The target is the regulatory protein zeste from Rhipicephalinae, possibly a single domain of it, and the binder is a nanobody. The site is a chemically mixed surface of helices and loops. Greasy and aromatic side chains sit among arginines, acids and asparagines, next to a glycine- and proline-rich stretch. A binder has to cover the hydrophobic patches without stranding the polar groups between them. No experiment stands behind what follows: the structures are a prediction model's output, and each effect was called from that model's own judgment of the interface.

Target sequence: MEKKKINFSEEERAVLLDLLSRHRSVVENKRTDAASASRKRDSWKKIEDEFNSRHNVTPRKWTQLKKCWENMKDKWRRRNAEDMRERFATGGGTPPSSEMTDELQRVGDIASHMAVRLPNP

Starting nanobody: QVQLQESGGGLVQPGGSLRLSCAASGSSFRFNIMGWYRQAPGKQRELVAAITLAGDTMYADSVKGRFTISRDNAKNTVYLQMNSLKPEDTAVYYCTAEDLVTRRSYWGQGTQVTVSS

Structure prediction before any mutation:
Amino acid sequence: MEKKKINFSEEERAVLLDLLSRHRSVVENKRTDAASASRKRDSWKKIEDEFNSRHNVTPRKWTQLKKCWENMKDKWRRRNAEDMRERFATGGGTPPSSEMTDELQRVGDIASHMAVRLPNP
Amino acid sequence: QVQLQESGGGLVQPGGSLRLSCAASGSSFRFNIMGWYRQAPGKQRELVAAITLAGDTMYADSVKGRFTISRDNAKNTVYLQMNSLKPEDTAVYYCTAEDLVTRRSYWGQGTQVTVSS
Repeated sequence: MEKKKINFSEEERAVLLDLLSRHRSVVENKRTDAASASRKRDSWKKIEDEFNSRHNVTPRKWTQLKKCWENMKDKWRRRNAEDMRERFATGGGTPPSSEMTDELQRVGDIASHMAVRLPNP
Repeated sequence: QVQLQESGGGLVQPGGSLRLSCAASGSSFRFNIMGWYRQAPGKQRELVAAITLAGDTMYADSVKGRFTISRDNAKNTVYLQMNSLKPEDTAVYYCTAEDLVTRRSYWGQGTQVTVSS
């Protein structure tokens, strides 16, 4: 069965990044317990509803949105690996020459928001 | 604004171990690459180990297999576990952190590591 594959547009990725920045404390939480998994799913369902409410997007399931986010994170990680290799090639004497796009900077900012810190009783 | 403070340096015999720590203050989780440089007397500063926010690591050949870099993103802290220390590891060790957005590097004041019998 042939599936229609539609790449995310720059505008669609920007919409997704806006939504992710509002939900990043949950969706980027590294905890794996059942309560955390449930909160992550609920947040992705909210992201799906908000994304699909926009008239400038192709409607998507939350699993597709999550995959898009994972792909953007992979690109960000790959760019960092390139930067690290360049730094070590010069022994740390020369700053990285590669620039980071605004999109990749946003990906990094969202991904750098680590696990939600649970309140200590 | 951003301040990095190293600790854990000292005097140790060859073959010994030390664990360096570097805590960042005045900033949140905006650092992507954190790392350690060292500078021995009369030598140029060299990059020893680096770690990304995602946990990817890289090491100078001279320390591979002996040094391990790690980070605790919740504490905004980077560590360097130094095992099998040699006299040539003697240096001032500097913590570094790179701002995620601006790519500006920040440096600590340094901590002395001396490997001597």

In the starting model, the nanobody's CDR2 lay over target residues W76, M84 and F88. Its CDR1 residue N32 hydrogen-bonded to N80, and its CDR3 residue E98 formed a salt bridge with R87. This design was the first parent.

## Variant 1: T57Y

The way I see it, T57Y was a non-event for predicted binding, and the parent was kept. T57, in CDR2, only grazed the target's M84, and the much larger Y57 did no more. Nearby, the binder's R30 gained a hydrogen bond to the backbone of D109 but came close to the like-charged R24, while L53 lost its contact with W76. The added aromatic ring probably counted for little because it found no new surface to cover.

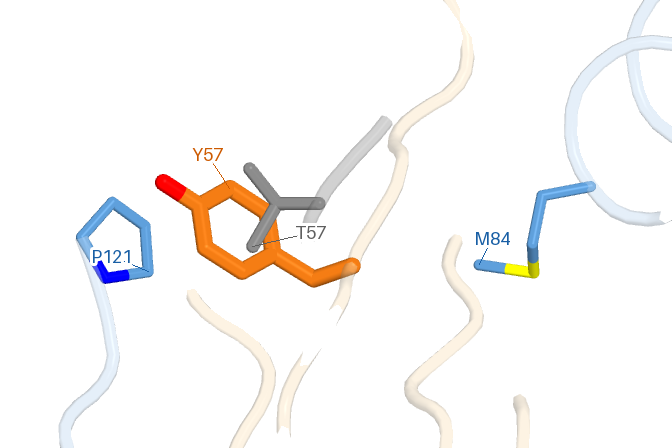
Close-up of T57Y with target residues M84 and P121; the old side chain is gray, the new one orange and the target blue. Throughout, dashed lines are the polar contacts of just the one model drawn; a bond that most other predictions lack is treated as absent in the text.

## Variant 2: R103T

The verdict on R103T was unchanged predicted binding, so the parent stayed in place. R103, in CDR3, made a salt bridge with the target's D83 but also sat close to R87, which carries the same charge. T103 made no lasting contact at all. Attraction and repulsion may have roughly cancelled, so that losing both cost little.

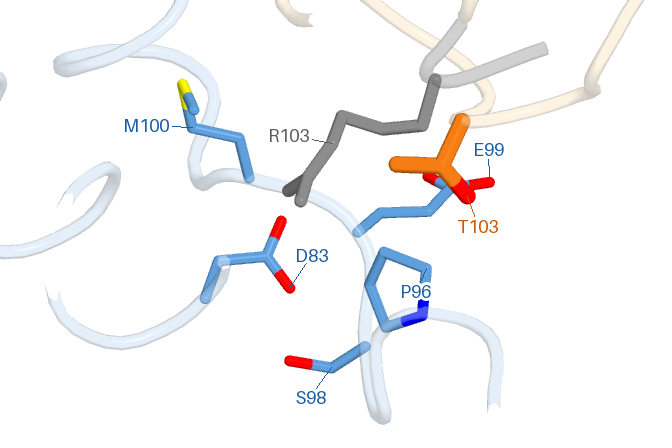
Close-up of R103T with target residues D83, P96, S98, E99 and M100.

## Variant 3: Y59L

The predicted effect of Y59L on binding was neutral, and the parent carried on. Y59 lies at the end of CDR2, where it brushed the edge of the target's F88. L59 did the same. With so slight a contact to begin with, swapping an aromatic side chain for an aliphatic one probably had little to act on.

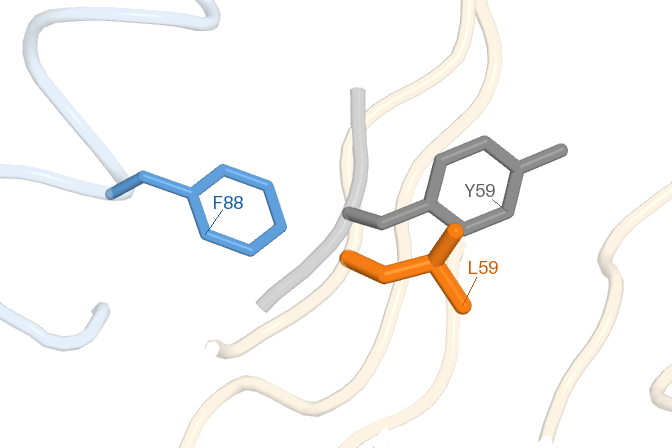
Close-up of Y59L with target residue F88.

## Variant 4: T57S and M58V

For the variant joining T57S and M58V, predicted binding probably deteriorated, and the parent was retained. M58, in CDR2, had lain against the target's M84, R85 and F88; the shorter V58 kept M84 and F88 but lost R85. S57 gave up the faint touch on M84. Elsewhere, A50 lost F88, and Y37 exchanged its hydrogen bond to the G92 backbone for contact with G91. The smaller side chain at 58 may have covered the hydrophobic patch less well, but the two substitutions were not separated here.

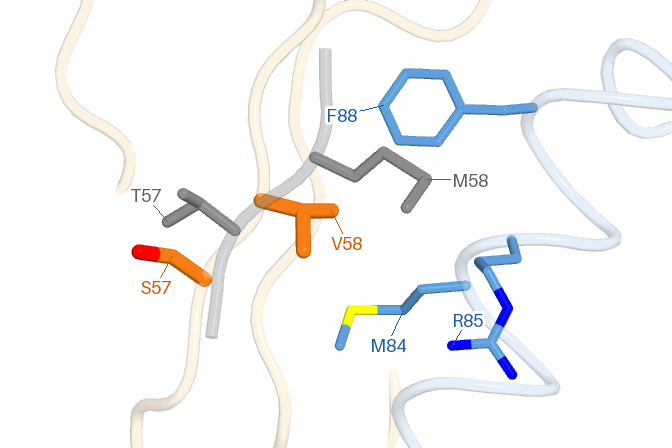
Close-up of T57S and M58V with target residues M84, R85 and F88.

## Variant 5: T52P

As I read the prediction, T52P was a non-event for binding, and the parent did not change. T52, in the middle of CDR2, rested against the target's M84. P52 kept that contact and added N80. The extra contact was probably of little value because proline's side chain offers N80 no polar partner.

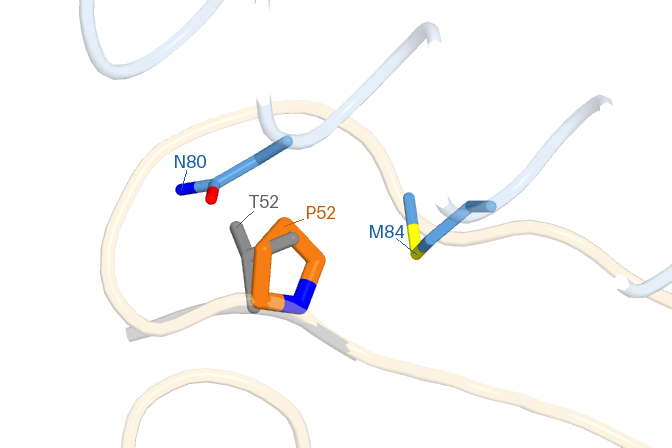
Close-up of T52P with target residues N80 and M84.

## Variant 6: T52N and R103Y

The verdict on T52N with R103Y was improved predicted binding, and the pair became the new parent. In CDR2, N52 kept T52's contact with the target's M84 and added a side-chain hydrogen bond to the backbone of N80. In CDR3, Y103 gave up R103's salt bridge with D83, along with the crowding against R87, and settled on P95 and P96. The whole pose shifted too: R30 reached D109, I33 reached F88 and A54 reached W76, while Y37 let go of G92. A polar side chain facing N80 and an aromatic one facing prolines both make chemical sense, but this variant cannot divide the credit between them.

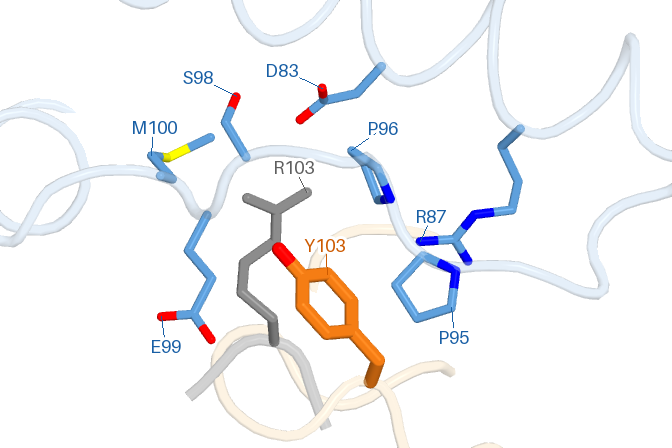
Close-up of R103Y with target residues D83, R87, P95, P96, S98, E99 and M100.

## Variant 7: L53Q

The predicted effect of L53Q on binding was favorable, and Q53 joined the parent. L53, in CDR2, had touched the target's W76 and S112. Q53 stayed on W76, gave up S112, reached N80 and M114, and hydrogen-bonded to N80. The one loss elsewhere was I33's contact with F88. Glutamine probably suited this spot because it could satisfy a polar neighbor while still lying against the tryptophan.

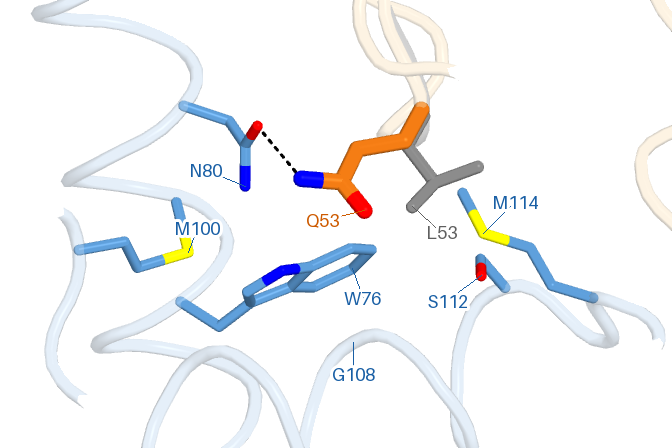
Close-up of L53Q with target residues W76, N80, M100, G108, S112 and M114.

## Variant 8: G55R

For the G55R variant, predicted binding probably persisted unchanged, and the parent was left alone. G55, in CDR2, had no lasting contact with the target, and the long R55 merely skimmed S112. The new positive charge likely brought no benefit because it met no acidic partner.

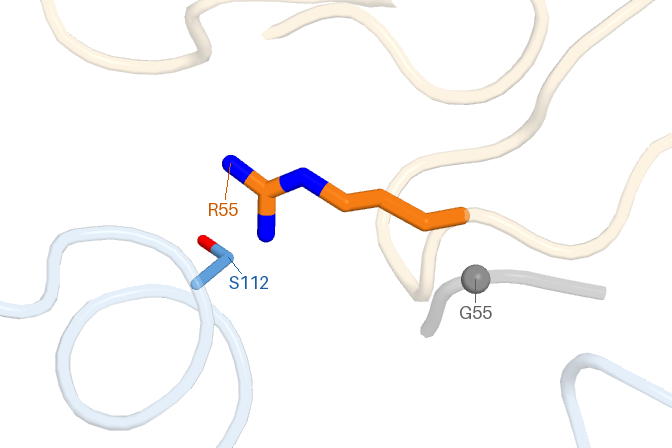
Close-up of G55R with target residue S112.

## Variant 9: N32D and E98L

To my eye, N32D combined with E98L was a heavy loss for predicted binding, and the parent stood. N32, in CDR1, sat lightly among the target's N80, D83 and R87; D32 left them for a glancing touch on M114. In CDR3, E98 had held R87 through a salt bridge, and L98 could only lie against it. Losing that charge pairing is a plausible part of the cost, but the variant does not show which substitution did the damage.

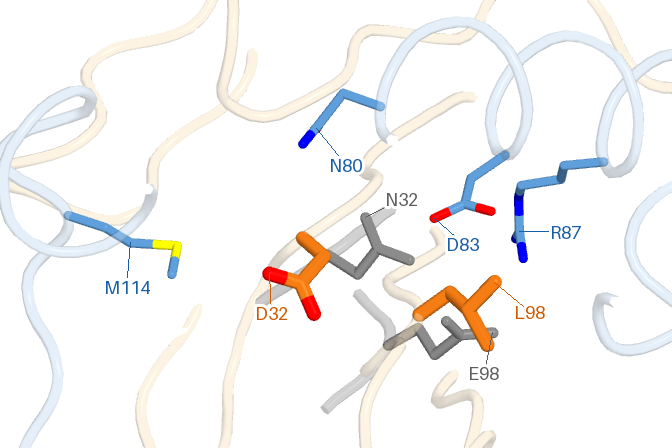
Close-up of N32D and E98L with target residues N80, D83, R87 and M114.

## Variant 10: N52L

The verdict on N52L was severely reduced predicted binding, and the parent kept N52. That asparagine had hydrogen-bonded to the backbone of the target's N80 while resting on M84. L52 still touched both residues, but without the hydrogen bond. The pose moved as well: Q53 and A54 both came off W76, even as Y37 regained G92 and L47 regained R87. The likeliest reason is polarity, since leucine has nothing to offer the N80 backbone.

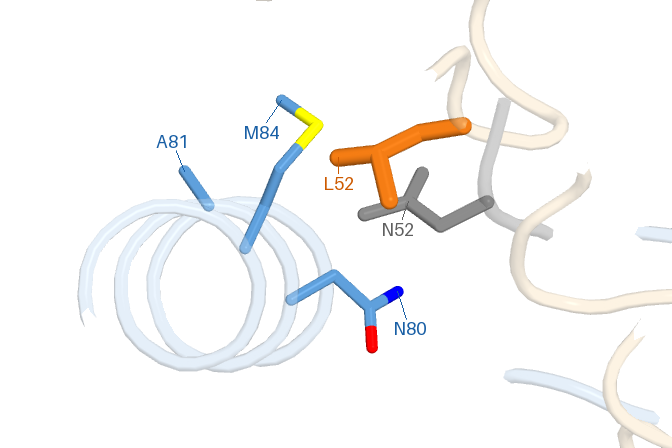
Close-up of N52L with target residues N80, A81 and M84.

## Variant 11: D56E

The predicted effect of D56E on binding was detrimental, so D56 remained in the parent. This CDR2 aspartate had hydrogen-bonded to the backbone of the target's A81 and touched M84. E56 still lay against A81 but lost both the hydrogen bond and M84. Because the charge was the same, the extra length of glutamate is the probable culprit.

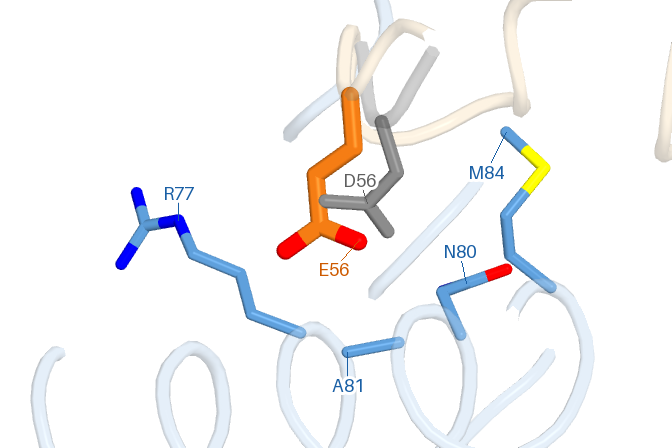
Close-up of D56E with target residues R77, N80, A81 and M84.

## Variant 12: N32Y

For the N32Y variant, predicted binding probably deteriorated, and by a wide margin; the parent was unaffected. N32 had made only light contacts with the target's N80, D83 and R87. With Y32 the model could not settle on a trustworthy placement, so there are no new contacts to interpret. Tyrosine's bulk may simply be too much for this polar corner.

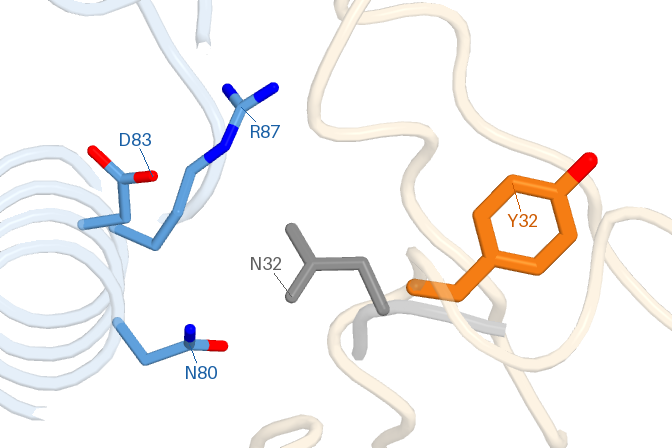
Close-up of N32Y with target residues N80, D83 and R87.

## Variant 13: S28T and D56E

I would call S28T with D56E a loss for predicted binding, and the parent remained. In CDR1, T28 kept S28's contact with the target's R117 and added L118. In CDR2, E56 again lost the hydrogen bond to the A81 backbone and the contact with M84, although M58 now reached M84. D56E alone had also been worse, so the longer acid probably accounts for much of this result, and S28T brought no evident rescue.

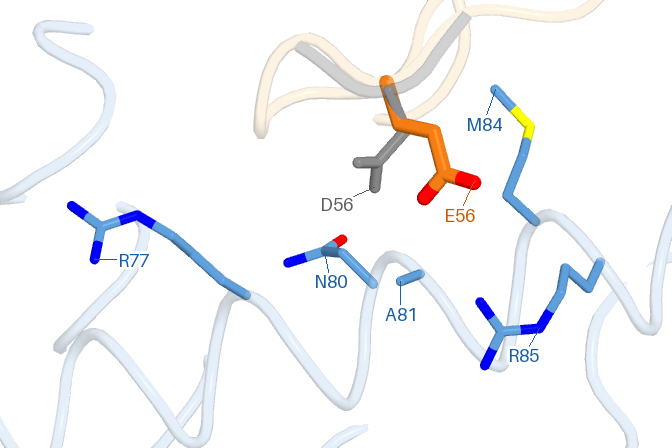
Close-up of D56E with target residues R77, N80, A81, M84 and R85.

## Variant 14: N32D

The verdict on N32D alone was greatly reduced predicted binding, and the parent held. As with N32Y, the model gave no reliable pose, so the contacts cannot explain the drop. One possibility is that a negative charge fits badly beside the target's D83. This result also shows that N32D did not need E98L to be harmful, which leaves the share owed to E98L unknown.

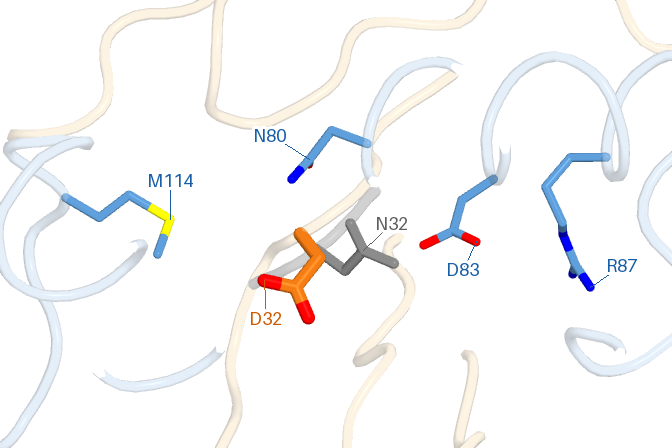
Close-up of N32D with target residues N80, D83, R87 and M114.

## Variant 15: Q53L and M58I

The predicted effect of Q53L with M58I on binding was neutral, and the parent was not replaced. L53 lost the hydrogen bond to the target's N80 but kept W76 and M114 and regained S112. I58 kept M58's contact with F88 and added M84. The added hydrophobic contact may have offset the lost polar one, though neither substitution was tested alone against this parent.

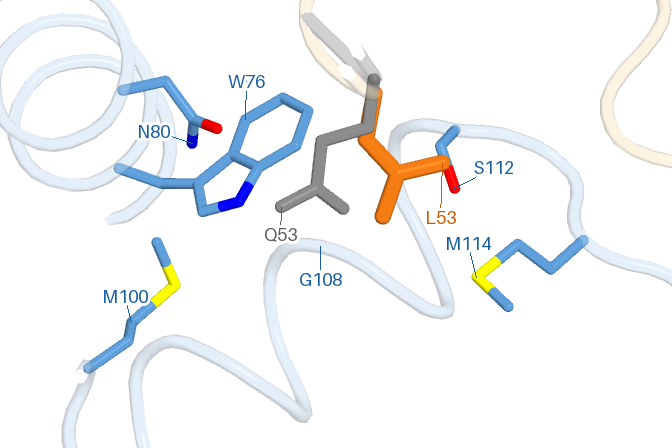
Close-up of Q53L with target residues W76, N80, M100, G108, S112 and M114.

## Variant 16: V101P

For the V101P variant, predicted binding probably improved, and P101 entered the parent. V101, in CDR3, had no lasting contact with the target, and P101 only grazed E99 and Q105. Y37, in the framework, recovered its side-chain hydrogen bond to the G92 backbone. These small changes do not fully explain the gain; proline's stiffness may have helped the loop hold its shape.

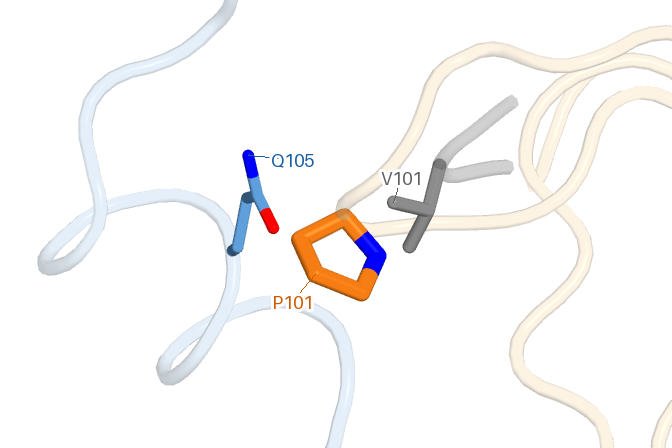
Close-up of V101P with target residue Q105.

## The best design and what this target wants

The last parent, carrying T52N, L53Q, V101P and R103Y, was the best of the run, and its predicted binding was far better than the start's.

Final nanobody: QVQLQESGGGLVQPGGSLRLSCAASGSSFRFNIMGWYRQAPGKQRELVAAINQAGDTMYADSVKGRFTISRDNAKNTVYLQMNSLKPEDTAVYYCTAEDLPTYRSYWGQGTQVTVSS

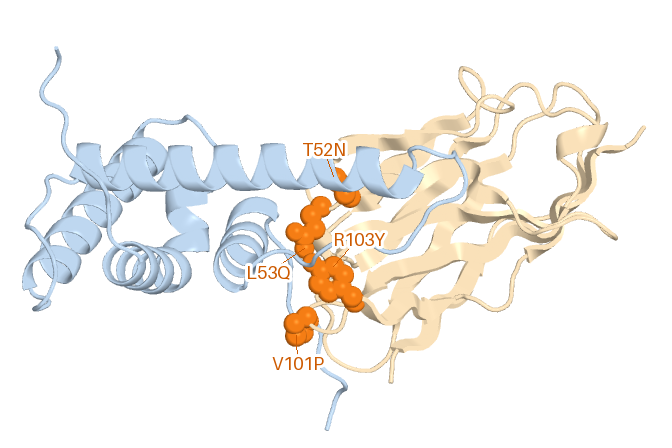
The whole final complex, with the target pale blue, the binder pale orange and the side chains that differ from the start shown as orange spheres.

The predictions favor a CDR2 that is polar where it meets the helix backbone and greasy where it meets M84 and F88. Position 52 wants a side chain that can hydrogen-bond to the N80 backbone: asparagine served, and leucine in its place was very costly. Position 56 wants the short acid, aspartate, which reaches the A81 backbone; glutamate was worse both times it appeared. Position 58 wants a hydrophobic side chain over M84 and F88. Methionine did this well, isoleucine looked tolerable, and valine is suspect, though both alternatives were tried only alongside other substitutions. Position 53 should cover W76. Glutamine improved on leucine there, but the later neutral result with M58I makes that preference less than firm.

In CDR1, N32 is best left alone, since both an acid and a bulky aromatic were strongly unfavorable. In CDR3, E98 pairs sensibly with R87, but its importance was never isolated. Tyrosine at 103 suits the proline-rich stretch near P96, though its gain came together with T52N, and losing the original arginine cost nothing noticeable. Proline at 101 was favored for reasons the contacts only hint at. Substitutions at the edge, at 55, 57 and 59, changed little when made alone. The things to avoid are greasy side chains where a backbone hydrogen bond is needed, and new charge or bulk beside N80 and D83.